Scientist: What are we starting from, and how does it sit?

Colleague: A nanobody modelled against an HxlR family transcriptional regulator from Alphaproteobacteria. All structures and effects on binding here are computed, not measured.

Scientist: I have the target as: MVLLGGAWTPNVIWYLSGGPRRFGELKSDMALISAKMLSARLKDMEDKGVITRTVMPTSPPSVEYALTDLGAELVPALKAIVSVGQRLKSRKAEIPAVLPQTG

And the starting nanobody as: QVQLQESGGGLVQPGGSLRLSCAASGFTVSDYIMSWVRQAPGEGREWVSVIYSKVDLIYYVDSVKGRFTIARDNVKNTLYLLMDSLKSDDTAVYYCAKRQILGRGYAKYYWGQGTQVTVSS

Here is the predicted structure of the unmutated complex.
């Protein structure tokens, strides 16, 4: 899966589904990623059209990352994966009591 | 020609409500990522809400969650921001924005002229 290739790509998509983010905000959300790795991942995703990088007209200027529509199309798949995982954990709590058997 | 025209701003008391409108021409609102952005006096622009065109995904900045709702009316080709429980910190010029993707992660934004919202007791 070339578009989703590389470590941390699903994580970046997941956190950007919560809105545009600055680099430092993403780094804080993803504490285990190095800054060098995050920078490289964002550049790769930008080049693939999954995210946009925009210099905002603030003082001082700030750089924000956001999902494209292509990047956002991946969010429902990620939500589905998380949802299935939670339902699998819950199934053990719903196992009914064993009914008596007569023979 | 892309045009965005905001309206619906005004003076309102804390706790009040407003509906902002962004009438669009030159493009179909439902085909593009649309946003509301605000700028308070002396501040940079802040993303208030983003609505995506290809998926059911909506972003709100934390300070407005549960109080503001972004919506599209495809018949009128208009974007709305429904603002409830307004606070003095919501005072700003509110802009409608269209995101145009121009390739390789490059985006250009088209902005309206803005509409002033003032929340004051």
């Amino acid at each position: 899966m070339v578009l989703l290739g590389g470590a941390w790509t699903p994580n970046v998509i997941w956190y950007l589904s919560g809105g545009p983010r600055r680099f430092g905000e993403l780094k804080s959300d993803m504490a285990l990623i190095s800054a060098k790795m995050l920078s490289a991942r964002l550049k790769d995703m930008e080049d693939k059209g999954v995210i946009t990088r925009t210099v905002m007209p603030t003082s001082p200027p700030s750089v924000e990352y956001a999902l494209t529509d292509l990047g956002a199309e991946l969010v429902p798949a990620l939500k589905a994966i998380v949802s299935v995982g939670q339902r699998l954990k819950s199934r053990k709590a719903e196992i009914p009591a064993v009914l008596p058997q007569t023979g | 020609q892309v045009q965005l025209q905001e309206s619906g701003g005004g003076l309102v008391q804390p706790g009040g409500s407003l509906r902002l409108s962004c009438a669009a021409s030159g493009f179909t609102v439902s085909d593009y990522i649309m946003s509301w952005v605000r700028q308070a006096p002396g501040e940079g622009r802040e993303w208030v809400s983003v609505i995506y065109s290809k998926v059911d995904l909506i972003y709100y900045v934390d300070s407005v969650k549960g109080r503001f709702t972004i919506a599209r009316d495809n018949v009128k080709n208009t974007l709305y921001l429904l603002m409830d429980s307004l606070k003095s910190d919501d005072t700003a010029v509110y802009y409608c924005a269209k995101r145009q993707i121009l390739g390789r992660g490059y985006a250009k934004y088209y902005w309206g002229q803005g509409t002033q919202v003032t929340v004051s007791s």

Colleague: Numbering runs sequentially along each chain. The nanobody's CDR2 loop lies against the target's helix around Asp69 and Ala72, reaching across to Ser17 through Pro20. CDR3 meets the target strand carrying Thr52 and Thr54, while framework Trp47 rests on target Pro20 and Met56.

Scientist: What does threonine in place of the binder's Tyr59 do?

Colleague: It gives a predicted gain and becomes the parent sequence, the basis for further swaps. This CDR2 residue still touches target Gly18 and Gly19 but leaves Pro20. Binder Trp47 and Tyr52 add contacts, so the smaller side chain may let them settle closer.

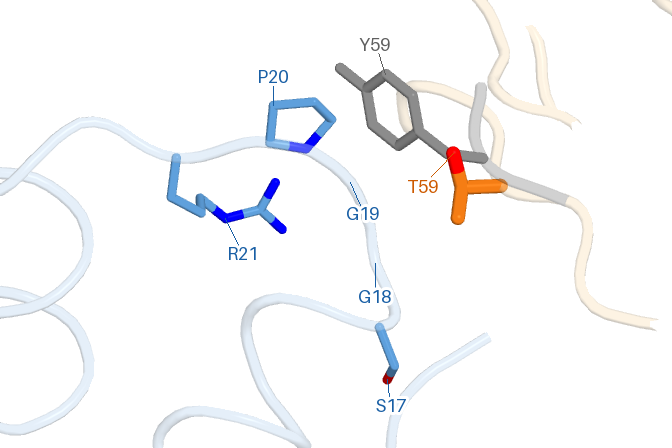
Threonine in place of Tyr59 near target Gly18 to Pro20, with the old side chain gray, the new one orange and target residues blue. In every panel, a dashed line is a polar contact in that particular model; the discussion ignores those that don't recur across predictions.

Scientist: And threonine in place of Val55, with tyrosine in place of Leu57?

Colleague: That variant ranks higher and is carried forward. In CDR2, Thr55 keeps target Glu73 but leaves Ala72, while Tyr57 spans target Ser17, Ala72 and Val75 and hydrogen-bonds to the Ser17 backbone. CDR3 also trades a backbone bond to target Glu46 for bonds to Arg53 and Thr54. Neither swap can be credited alone.

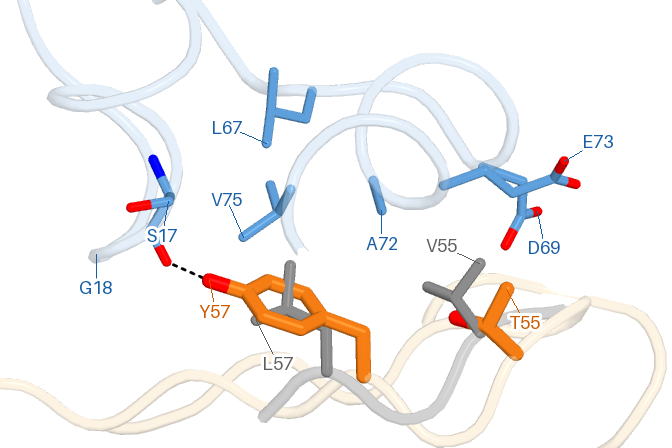
Threonine in place of Val55 and tyrosine in place of Leu57, near target Ser17, Ala72 and Glu73.

Scientist: What about asparagine in place of Lys54 and arginine in place of Thr55?

Colleague: It ranks lower. Both positions lose their hold on the target helix, at Asp69 and Glu73 respectively. Arginine finds no lasting partner despite those nearby acids.

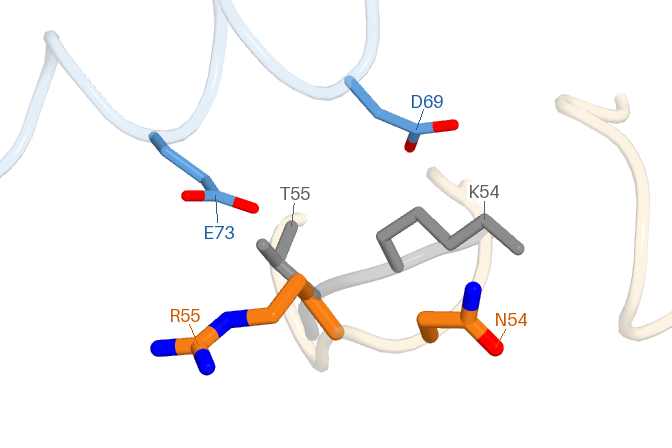
Asparagine in place of Lys54 and arginine in place of Thr55, near target Asp69 and Glu73.

Scientist: Threonine in place of Tyr57?

Colleague: A large predicted loss. Threonine touches target Ala72 and bonds to its backbone, but seems too short to bridge to Ser17 and Val75. Binder Ala107 also loses its backbone bond to target Arg53.

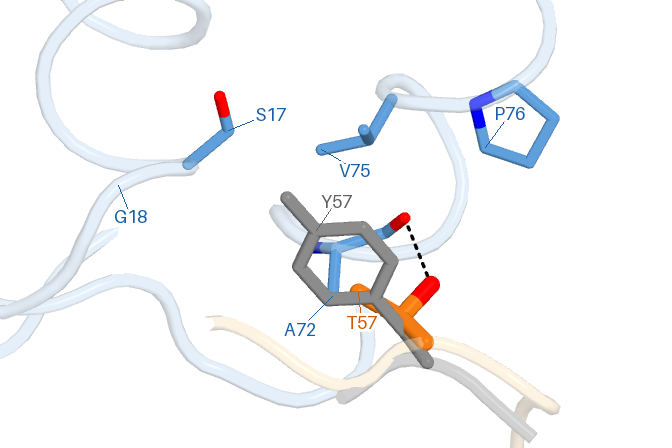
Threonine in place of Tyr57, near target Ser17, Ala72 and Val75.

Scientist: How does leucine in place of Ile33 fare, with histidine in place of Tyr109?

Colleague: It ranks far lower. In the parent sequence, Ile33 in CDR1 rests on target Thr68 and Asp69, and Tyr109 in CDR3 on target Thr54 and Met56. The variant cannot be placed reliably, so contacts don't show which swap is responsible.

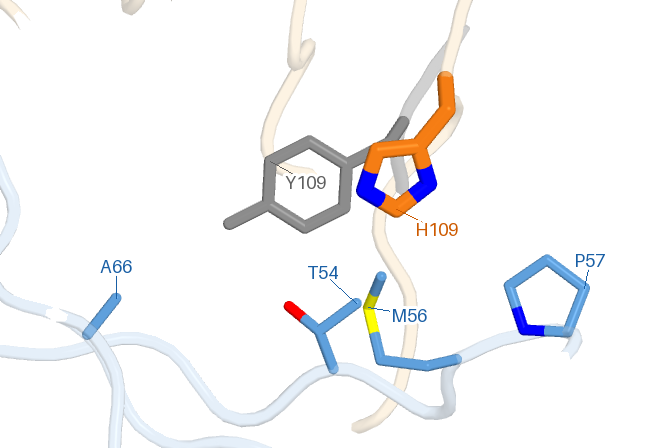
Histidine in place of Tyr109, near target Thr54 and Met56.

Scientist: Threonine in place of Arg104?

Colleague: That is predicted to be tolerated, with about the same rank, and the parent sequence stays. Either CDR3 residue lies against target Asp47, suggesting that the positive charge adds little.

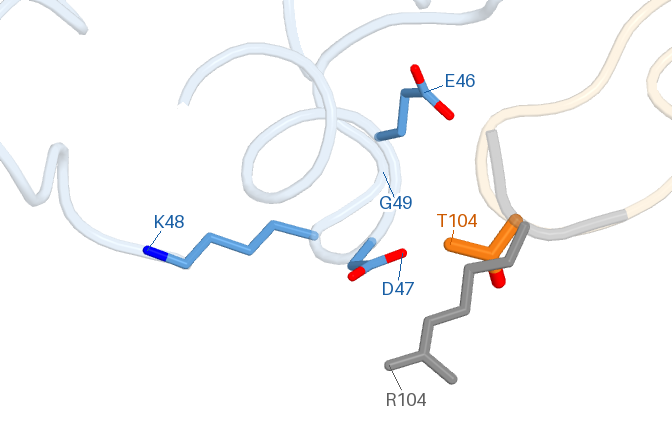
Threonine in place of Arg104, near target Asp47.

Scientist: Suppose we have isoleucine in place of Lys54, arginine in place of Thr59, threonine in place of Ile101 and phenylalanine in place of Tyr106?

Colleague: That is a much poorer predicted binder. Ile54 preserves the contacts with target Asp69, Arg59 adds hydrogen bonds to target Trp14 and Ser17, and Phe106 remains peripheral. But position 101 lets go of target Thr52, and binder Trp47 and Tyr52 lose their bonds to target Glu64 and Leu67. The new contacts may come at the expense of more useful ones.

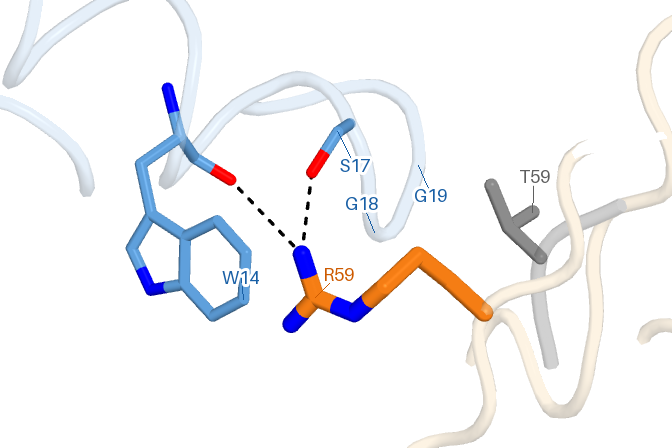
Arginine in place of Thr59, near target Trp14, Ser17 and Gly18.

Scientist: What about leucine in place of Tyr57, tyrosine in place of Thr59, serine in place of Ala107 and leucine in place of Tyr109?

Colleague: Together they give a predicted loss. Ser107 and Leu109 add backbone bonds to target Val55, but Leu57 gives up target Ser17, Tyr59 leaves target Gly19, and binder Tyr52 loses its bond to target Leu67. The cost in CDR2 may outweigh the closer CDR3 pairing.

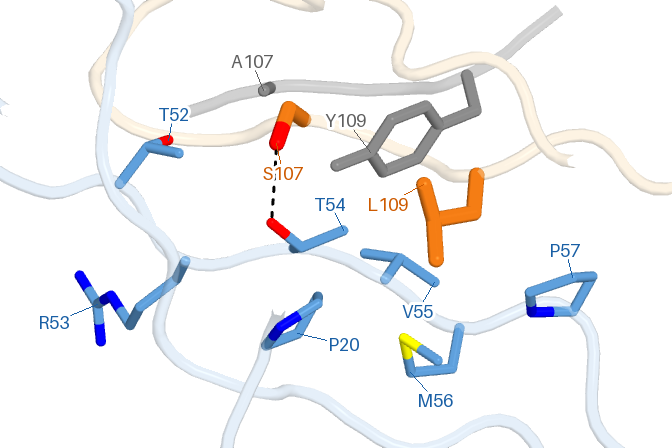
Serine in place of Ala107 and leucine in place of Tyr109, along target Thr52 to Pro57.

Scientist: Alanine in place of Thr55, with leucine in place of Gly105?

Colleague: The pair is predicted to be very damaging. Ala55 drops away from target Glu73. In CDR3, Leu105 touches target Glu46, but positions 105 and 107 both lose backbone bonds to target Arg53. Glycine may permit a loop shape that leucine resists, though its role isn't isolated.

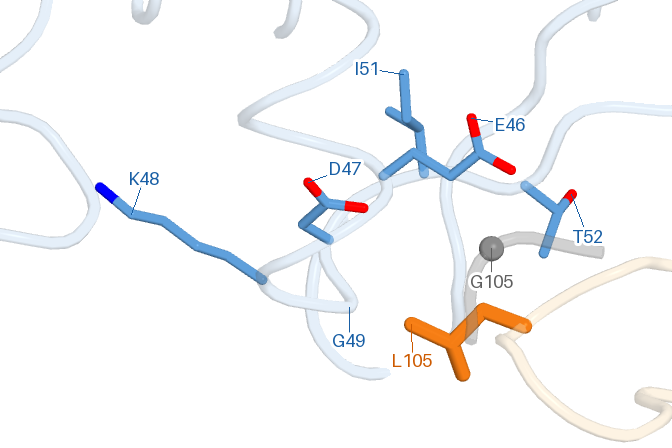
Leucine in place of Gly105, near target Glu46 and Thr52.

Scientist: Asparagine in place of Thr59?

Colleague: It falls far below the parent sequence in rank. With no dependable placement, the reason is uncertain. Threonine's methyl group may suit target Gly18 and Gly19 better than a polar amide does.

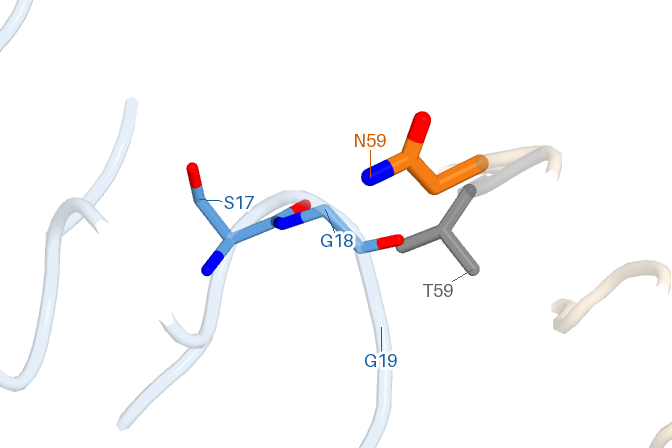
Asparagine in place of Thr59, overlaid on the parent's pose near target Gly18 and Gly19.

Scientist: Lysine in place of Arg104?

Colleague: The ranking is essentially unchanged, and the swap isn't kept. Arginine rests against target Asp47, whereas lysine only grazes it and Glu46, so this contact appears dispensable.

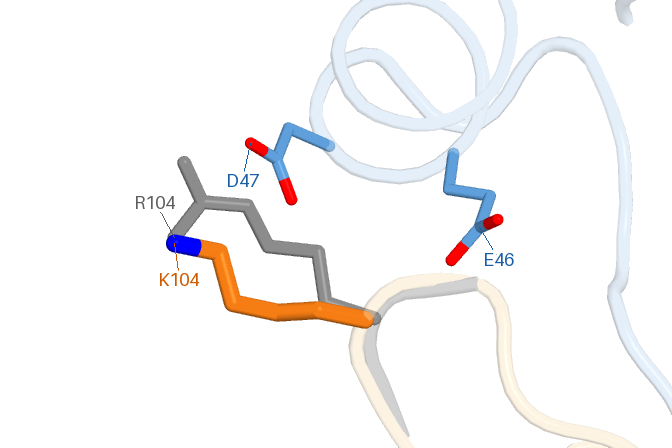
Lysine in place of Arg104, near target Glu46 and Asp47.

Scientist: How about valine in place of Tyr57 and leucine in place of Ile101?

Colleague: A poorer predicted binder. Val57 retains target Ala72 and Val75 but misses Ser17, and Leu101 only brushes target Thr52, where isoleucine sits against it. Binder Ala107 also loses its bonds to the strand. Hydrophobic character alone seems insufficient without the reach and shape.

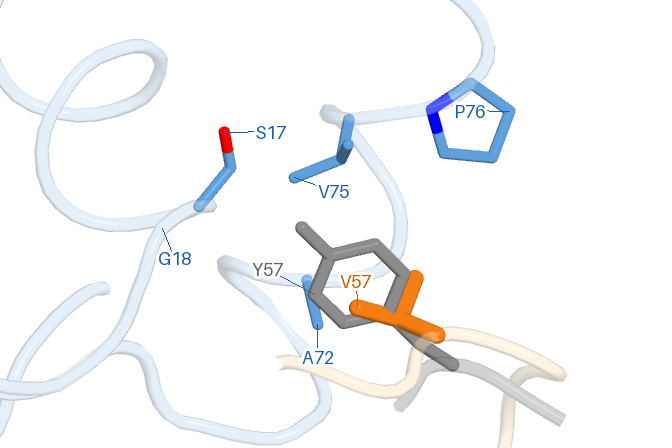
Valine in place of Tyr57, near target Ser17, Ala72 and Val75.

Scientist: Asparagine in place of Arg99?

Colleague: That is predicted to be damaging. Arginine reaches from CDR3 to hydrogen-bond with the backbone of target Leu67. Asparagine, probably too short, loses that bond and hardly reaches target Thr52.

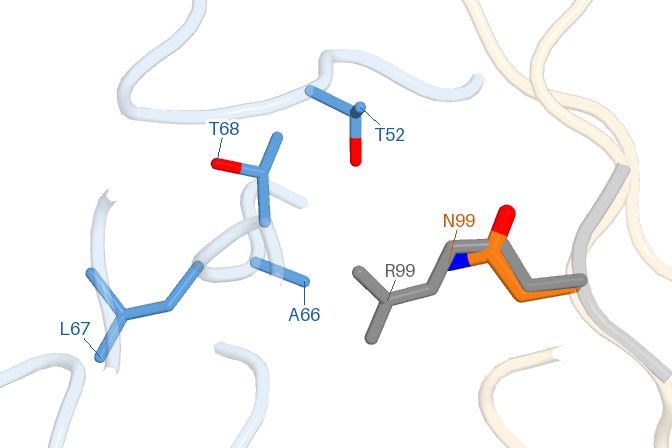
Asparagine in place of Arg99, near target Thr52 and Leu67.

Scientist: And tyrosine in place of Arg99, with phenylalanine in place of Tyr109?

Colleague: This variant ranks lower too. Tyr99 trades the bond to target Leu67 for one to Thr52, while Phe109 keeps target Thr54 and Met56 and adds Pro20. Binder Trp47 and Tyr52 lose their bonds to target Glu64 and Leu67, suggesting an unfavorable shift across the interface.

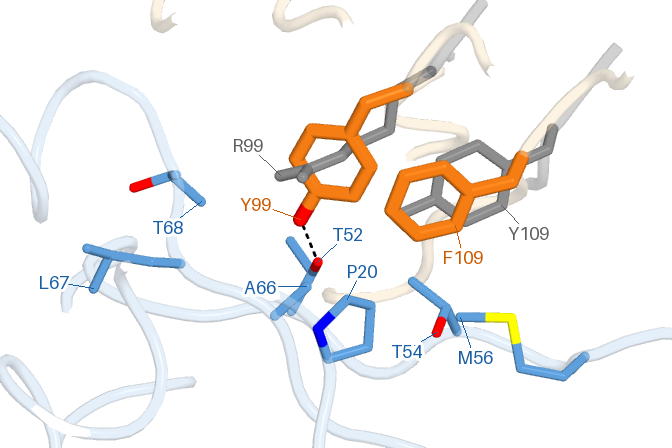
Tyrosine in place of Arg99 and phenylalanine in place of Tyr109, near target Thr52, Met56 and Leu67.

Scientist: What about leucine in place of Tyr57, methionine in place of Arg99, glutamate in place of Tyr106 and serine in place of Ala107?

Colleague: The combination is predicted to be advantageous and becomes the parent sequence. Glu106 forms a salt bridge with target Arg53, which tyrosine only skims. Ser107 keeps the backbone pairing and adds hydroxyl bonds to target Thr52 and Thr54. Met99 gives up the bond to target Leu67 to lie against Thr52, and Leu57 retains only target Ala72. A better match to the strand plausibly outweighs those sacrifices. Leu57 and Ser107 also occur in a lower-ranked variant, so context seems to matter.

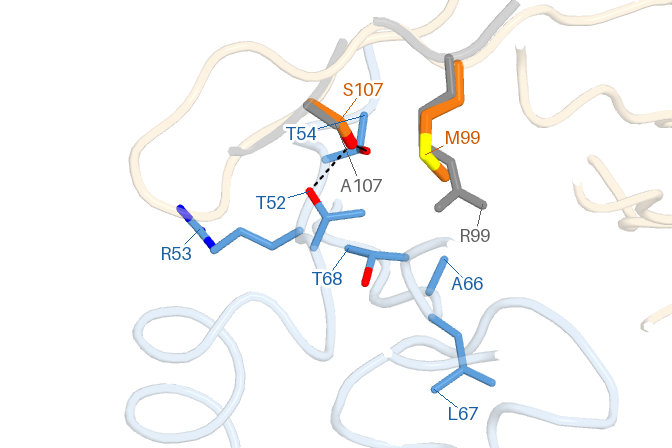
Serine in place of Ala107 and methionine in place of Arg99, near target Thr52, Arg53 and Thr54.

Scientist: Arginine in place of Ile33, threonine in place of Tyr52, tyrosine in place of Ser53 and asparagine in place of Leu57?

Colleague: A large predicted loss. The original residues cover target Leu67, Thr68, Asp69 and Ala72, with binder Ser53 bonding to that aspartate. The variant has no trustworthy placement, and the swaps' effects can't be separated.

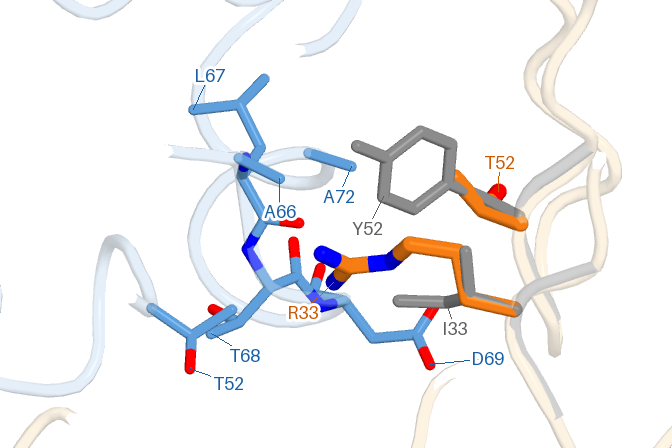
Threonine in place of Tyr52 and arginine in place of Ile33, overlaid on the parent's pose near target Leu67 to Asp69.

Scientist: Valine in place of Ser107?

Colleague: It ranks far lower, and how it sits is unresolved. Valine lacks the hydroxyl that bonds to target Thr52 and Thr54. So does alanine, which is accommodated in earlier designs, so valine's branching may also crowd the strand.

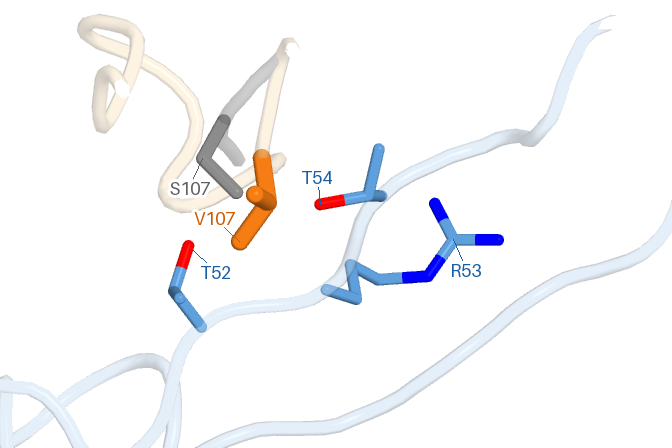
Valine in place of Ser107, overlaid on the parent's pose near target Thr52 to Thr54.

Scientist: Phenylalanine in place of Tyr52?

Colleague: That is predicted to be very damaging, leaving no reliable arrangement. Only the hydroxyl is removed, which suggests that its bond to the backbone of target Leu67 matters beyond the ring's packing.

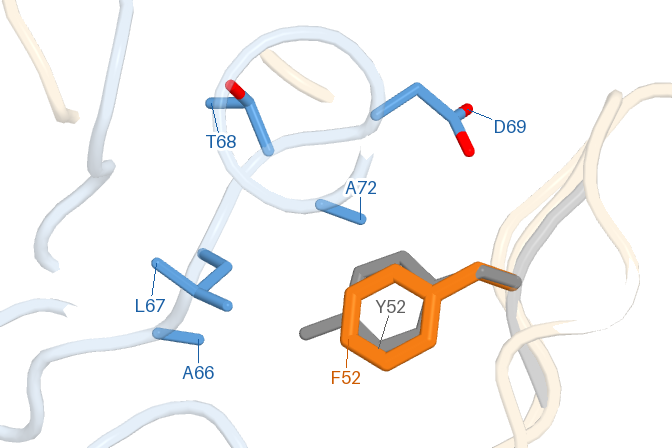
Phenylalanine in place of Tyr52, overlaid on the parent's pose near target Leu67 and Ala72.

Scientist: Aspartate in place of Tyr52, with leucine in place of Gly105?

Colleague: A far poorer predicted binder, with uncertain placement. Aspartate removes the ring and would put negative charge near target Asp69, while leucine may disturb the backbone bonds to target Thr52 and Arg53. Either could contribute.

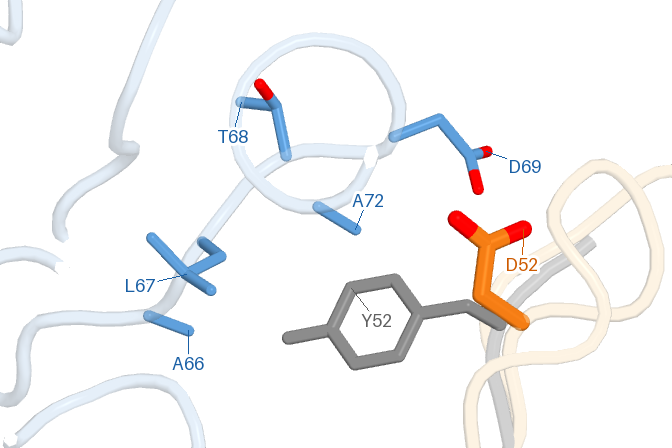
Aspartate in place of Tyr52, overlaid on the parent's pose near target Leu67 and Asp69.

Scientist: Which design ranks highest overall?

Colleague: The one carrying Thr55, Thr59, Met99, Glu106 and Ser107, with position 57 back to leucine. It ranks far above the start, and its interface is predicted with moderate confidence.

Its sequence is: QVQLQESGGGLVQPGGSLRLSCAASGFTVSDYIMSWVRQAPGEGREWVSVIYSKTDLITYVDSVKGRFTIARDNVKNTLYLLMDSLKSDDTAVYYCAKMQILGRGESKYYWGQGTQVTVSS

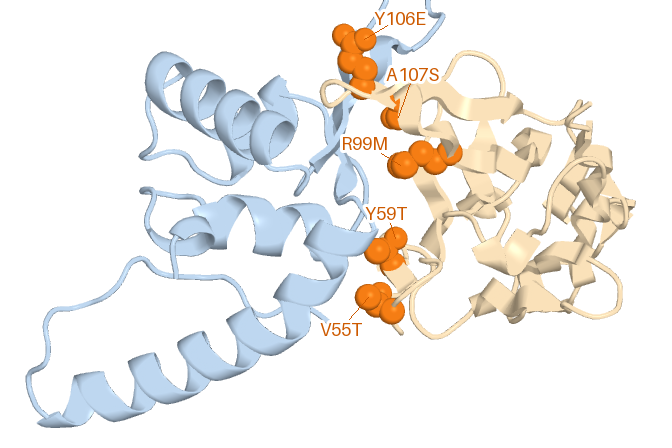
The whole final complex, with the target pale blue, the binder pale orange and side chains that differ from the start as orange spheres.

Scientist: So what does this target want from a binder?

Colleague: The predictions favor a hold on two neighboring surfaces. Around target Leu67 to Ala72, they favor binder Tyr52 with its hydroxyl, supported by hydrophobic Ile33 and hydrogen-bonding Ser53. Along target Thr52 to Thr54, they favor CDR3 backbone pairing, with flexible Gly105, acidic Glu106 and small, polar Ser107, flanked by nonpolar Met99 and Ile101. The binder's aromatic Trp47 and Tyr109 cover target Met56. Threonine suits position 59, tyrosine or leucine suits 57 depending on context, and 104 tolerates both swaps tried.

They disfavor valine at 107, asparagine at 59 or 99, short branched residues at 57, and combinations that add contacts while costing Trp47 and Tyr52 their hydrogen bonds.